# Antibody substitutions against an Aureimonas DUF3253 domain-containing protein

Target sequence: MSKDIRDRIISMVEERAERPVDPAEIARSLVGSDEKQWRLLMTPIRREAIKLAEKGRVVLLRKGRQIDPADLRGVYRISSAAAAGAGKSASVLPVNQ

Starting Fv, numbered sequentially along each chain: VH: DVQLQESGPSLVKPSQTLSLTCSVTGDSITSGSWSWIRKFPGNRLEYMGYVDGSGGADYNPSLKSRISITRDTSKNQYYLDLNSVTTEDTATYYCANRSGRYWGQGTLVTVSA VL: DIVLTQSPATLSVTPGNSVSLSCRASQSVDEFLHWYQQKSHESPRLLIKAADVLQSGIPSRFSGSGSGTDFTLSINSVETEDFGMYFCQQSLTDIYTFGGGTKLEIK

This is the structural model for those sequences.
Amino acid sequence: MSKDIRDRIISMVEERAERPVDPAEIARSLVGSDEKQWRLLMTPIRREAIKLAEKGRVVLLRKGRQIDPADLRGVYRISSAAAAGAGKSASVLPVNQ
Amino acid sequence: DVQLQESGPSLVKPSQTLSLTCSVTGDSITSGSWSWIRKFPGNRLEYMGYVDGSGGADYNPSLKSRISITRDTSKNQYYLDLNSVTTEDTATYYCANRSGRYWGQGTLVTVSA
Amino acid sequence: DIVLTQSPATLSVTPGNSVSLSCRASQSVDEFLHWYQQKSHESPRLLIKAADVLQSGIPSRFSGSGSGTDFTLSINSVETEDFGMYFCQQSLTDIYTFGGGTKLEIK
């Protein structure tokens, strides 16, 4: 489960390049459109996204701004670290560097 | 170059409220989450709680009836209030950002009659 | 509450030798385990995040490993500035917990 989620986060973020990915899109890609099923994945997805962000593989965004994984609460999106590092105008860095 | 600085009394009497201020420079407190941590004599660390970028707070259950963490975004400060202190609350109090990258220098608070 | 147990409580080492410090969690914390150094009269200094991510400005002689319940901080070729206290911390839960610390001292 966690490996499948981690791999799907990476592949969807890479496929989207510069467009951030909504966690619900990842959930639906794994188990389909039944809300009772994909909602169950929202916490595991958040967990894997935080790990990937701590390791520098993805960045977490809130309202278009990069946030520290430790500050993650509520709504967020996931983007590739390469897109953030390329100097695009996608986000303003959070307090933690 | 985010910097944090604790301020407040170094001596508090039992049963009173311990009130501390953390002043933050180099970033807005609304862009992250901010913690209070204390270190007891004997080197035991305790995470007391935090306030998030929207002003919501969460507290260590062991302190929940006595603790309040608040902020003033216009002053870029956040605060610790610990009610009904005893000598067991004697510790060095630190403010820190939630990721643990930035810490204040710490302030020793002694609770004594 | 997740209890973190650090061992040994005190570790004596001759500078130049290598050491490993242990942190054991009472239940799995996945990879959400972090390491701090605290020298006398200083604030804690973050060394390692997420079990193995060396923080900016931390010497490469520091490294971390582990997942689940068993974690290790390694210091290759200890230097005199490395003596002090070391703490592990978990962030799996919203309210963090710390280990009891390991004191690294000169042999």

All structures and binding outcomes here are computer predictions rather than measurements.

## The loops around target D68, A70, D71 and K55

Round 1 changes VH G to P at position 32 and VH S to D at position 99, and predicted affinity falls sharply. In the parent, VH G32 grazes target D71, and VH S99 grazes target D68 and A70. The variant cannot be placed reliably on the target. An aspartate near target D68 might be repelled, and proline restricts the backbone, but this round cannot separate the two.

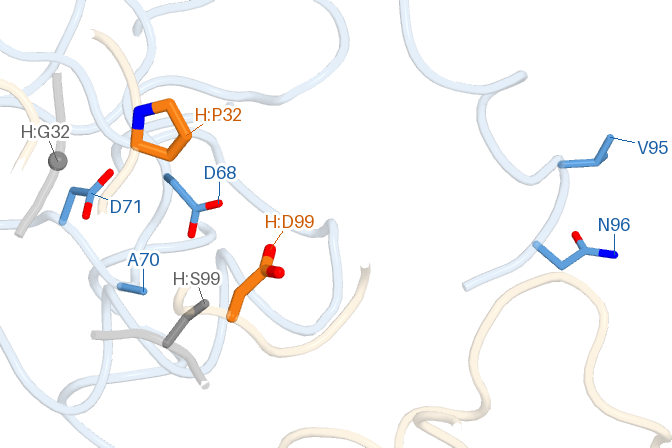
VH G to P at position 32 and S to D at position 99 near target D68, A70 and D71, with old side chains gray, new ones orange and target residues blue. The close-ups each come from a single predicted structure, whose polar contacts are dashed; the text counts only contacts that most of the models share.

Round 2 tries VH S to T at position 99 alone, giving a much poorer predicted binder. The serine's light contact with target D68 and A70 gives way to an uncertain binding mode. Threonine keeps the hydroxyl and adds a methyl group, so the site may tolerate little extra bulk or branching.

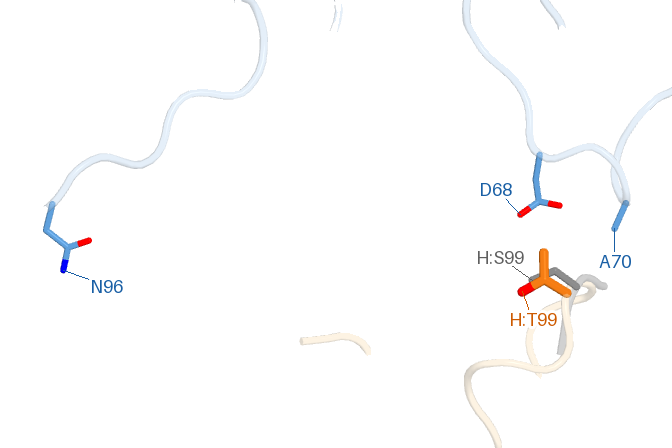
VH S to T at position 99, with target D68 and A70.

In round 3, VL D to Y at position 52 lowers predicted affinity steeply. The aspartate forms a salt bridge with target K55, whereas the tyrosine variant has no dependable docked structure. Charge and size change together, so the lost bridge need not be the cause; the large ring may simply fit badly.

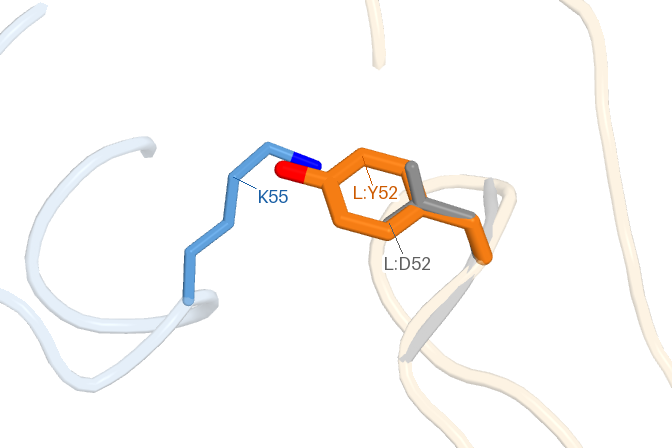
VL D to Y at position 52 beside target K55, with the variant overlaid on the parent's pose.

Round 4, VL Y to W at position 96, makes a far poorer predicted binder. The tyrosine only brushes target A70, and with tryptophan no convincing complex emerges. The larger ring plausibly crowds its surroundings.

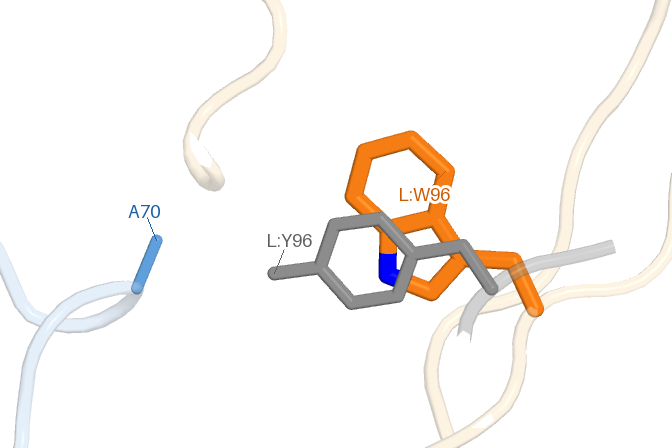
VL Y to W at position 96, with target A70.

Round 5 substitutes VH N to Y at position 97, and predicted affinity drops heavily. The asparagine has no consistent target contact, and the variant's placement is uncertain, so contacts do not explain the loss. None of these substitutions is kept.

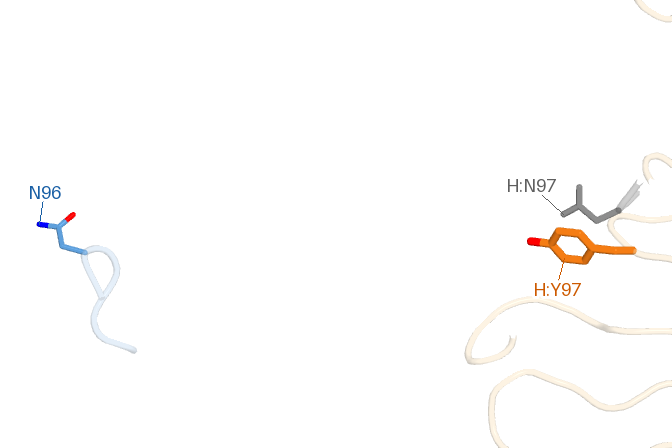
VH N to Y at position 97, with target N96.

With VH G to R at position 32 in round 6, predicted affinity rises. Like the glycine, the arginine only grazes target D71. A positive charge near that acid may help, or replacing glycine may steady the loop, but no new contact at this position accounts for the gain. This variant becomes the parent.

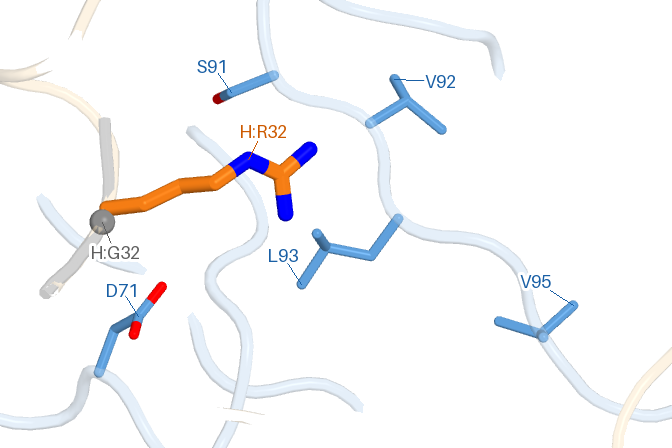
VH G to R at position 32, with target D71, S91, V92, L93 and V95.

Round 7 combines VH S to N at position 99 with VL D to Q at position 52, yielding a much poorer predicted binder. In the parent, VH S99 hydrogen bonds to target D68 and VL D52 pairs with target K55. The variant has no trustworthy binding mode and is dropped. Round 2 makes VH position 99 a suspect, though neither substitution is isolated here.

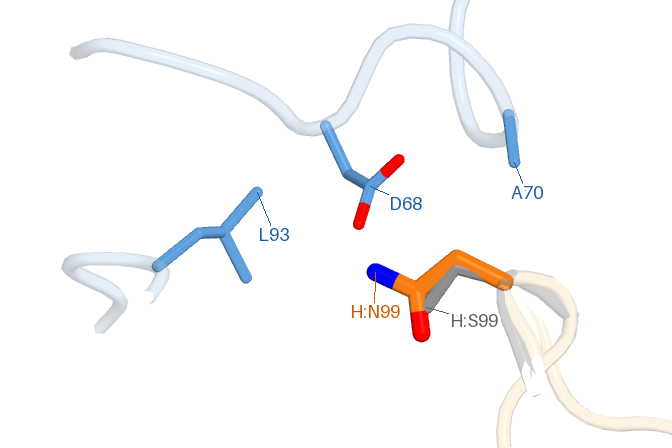
VH S to N at position 99 near target D68, A70 and L93, with the variant overlaid on the parent's pose.

## CDR-H2

Round 8 brings VH G to D at position 53 and VH D to Y at position 58, and the result is a better predicted binder. Neither original residue contacts the target steadily. Now VH D53 forms a salt bridge with target R62, while VH Y58 lies against target R73 and hydrogen bonds to it. Both pairings suit arginine, whose flat, charged tip can meet either an acid or an aromatic ring.

Elsewhere, VL D94 gains a salt bridge to target R73, and VL A50 loses its backbone hydrogen bond to target K55. Both substitutions enter the parent, with their separate contributions unknown.

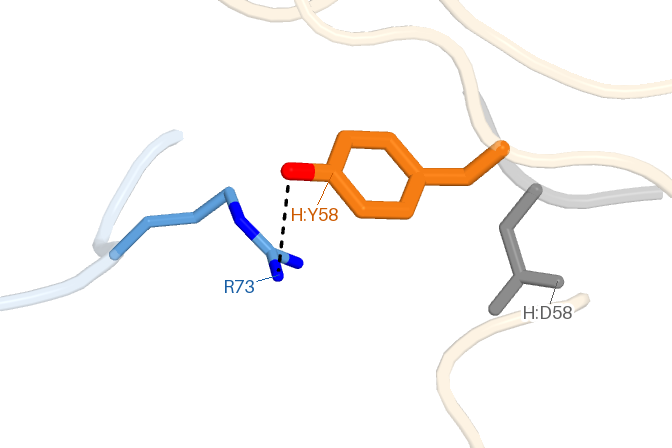
VH D to Y at position 58, with target R73.

## The target helix and the D71 loop

In round 9, VL A to R at position 50 sends predicted affinity far down. The alanine rests against target E54, and the arginine variant cannot be docked with confidence. Although opposite charges look attractive, there is probably too little room for such a long side chain. The alanine stays.

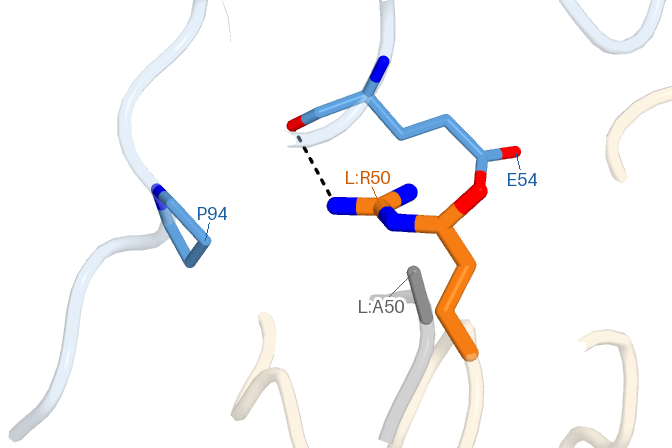
VL A to R at position 50, with target E54 and P94.

Round 10, VH S to A at position 33, leaves predicted affinity essentially unchanged. The backbone hydrogen bond to target D71 survives, and alanine adds some packing against that residue. The serine hydroxyl therefore seems dispensable, but the parent is retained.

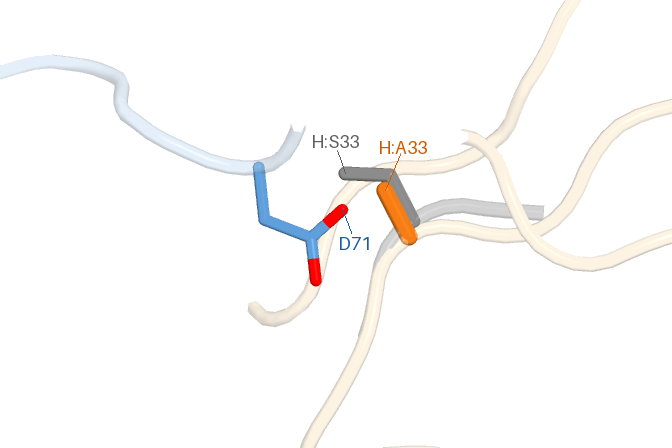
VH S to A at position 33, with target D71.

Round 11 changes VL F to W at position 32 and produces a far poorer predicted binder. Phenylalanine sits against R47, I50 and K51 on the target helix. Tryptophan keeps the latter two but trades target R47 for E54. A like-charge pairing between VL D30 and target E48 also disappears, without rescuing the variant. The smaller ring, which is kept, seems to match this surface better.

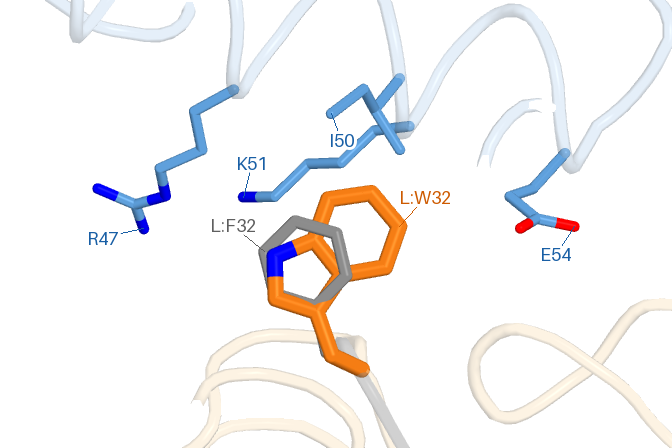
VL F to W at position 32 with target R47, I50, K51 and E54, the parent overlaid on the variant's pose.

Predicted affinity falls in round 12, with VH R to P at position 32. Both residues make only glancing contact with target D71, so the contacts leave this unexplained. Losing the positive charge or constraining the loop could be responsible. The parent keeps its arginine.

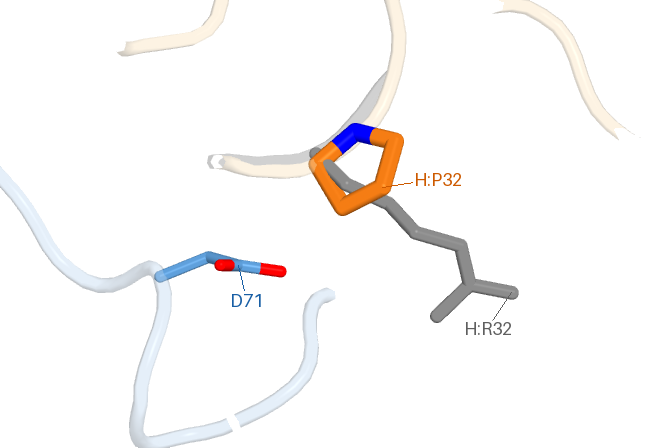
VH R to P at position 32, with target D71.

Round 13 tries VH S to F at position 33, and predicted affinity rises. The backbone still hydrogen bonds to target D71, and the ring now presses against both target D71 and R73. The binder shifts, and VH D52 loses its packing and salt bridge with target R73. Since alanine made no difference here, the gain probably comes from the ring's wider reach. This variant becomes the parent.

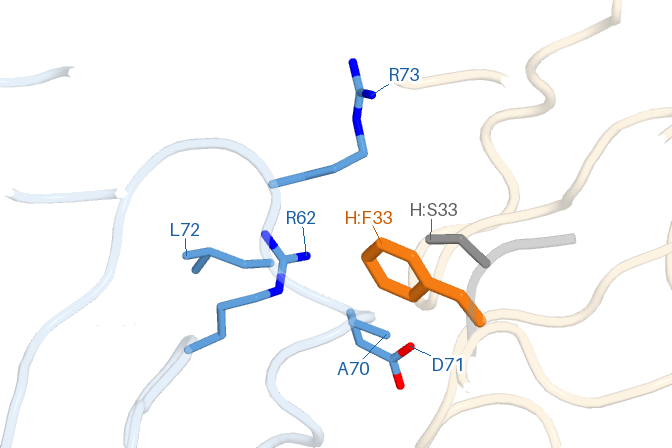
VH S to F at position 33, with target R62, A70, D71, L72 and R73.

## CDR-L2 and CDR-L3

Round 14, VL D to I at position 52, gives a comparable predicted binder and is not adopted. The salt bridge to target K55 dwindles to a faint contact, so it appears unnecessary in this parent, perhaps because VL E31 also pairs with that lysine. This points toward shape as the problem in round 3, although the parents differ.

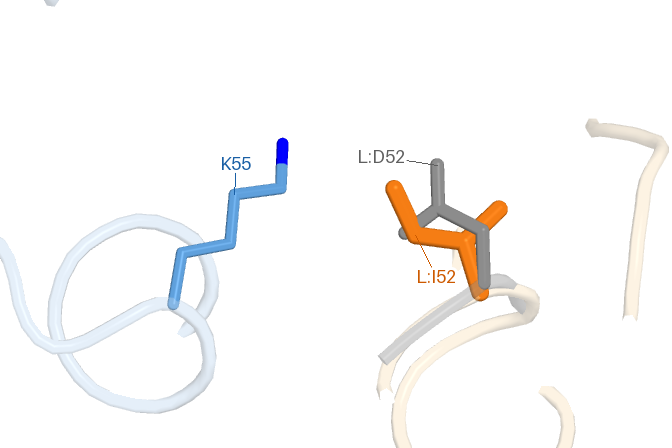
VL D to I at position 52, with target K55.

In round 15, VL Y to T at position 96 holds predicted affinity about level. The marginal contact with target A70 disappears, while VH R101 gains a salt bridge to target D68. Read alongside round 4, this suggests the position accepts shrinking more readily than growing. The parent stands.

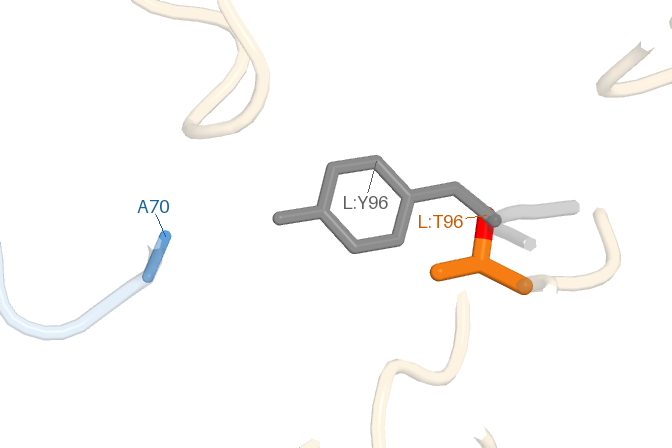
VL Y to T at position 96, with target A70.

## The whole interface

The best design comes from round 13 and is a far better predicted binder than the start. It carries VH R32, F33, D53 and Y58, with VL unchanged.

Final sequences: VH: DVQLQESGPSLVKPSQTLSLTCSVTGDSITSRFWSWIRKFPGNRLEYMGYVDDSGGAYYNPSLKSRISITRDTSKNQYYLDLNSVTTEDTATYYCANRSGRYWGQGTLVTVSA VL: DIVLTQSPATLSVTPGNSVSLSCRASQSVDEFLHWYQQKSHESPRLLIKAADVLQSGIPSRFSGSGSGTDFTLSINSVETEDFGMYFCQQSLTDIYTFGGGTKLEIK

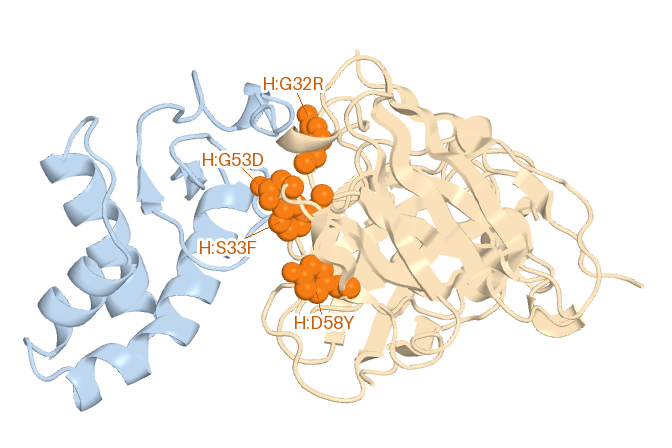
The final complex, with the target pale blue, the binder pale orange and the side chains that differ from the start as orange spheres.

On the target's loop, the predictions favor aromatic side chains at VH positions 33, 50 and 58 around target R73, with acids at VH position 53 and VL position 94 pairing with target R62 and R73, respectively. They prefer arginine to glycine or proline at VH position 32, and a small serine at VH position 99 beside target D68.

On the target's helix, they favor phenylalanine at VL position 32 and a compact alanine at VL position 50. Complementary charges surround these in the modelled complex: VL D30 meets target K51, VL E31 meets target K55, and VL K49 meets target E54.

The predictions argue against added bulk at VH positions 97 and 99 and VL positions 32, 50 and 96, and against tyrosine at VL position 52. Of the sites tried, they favor new rings only where those rings can lie against target R73.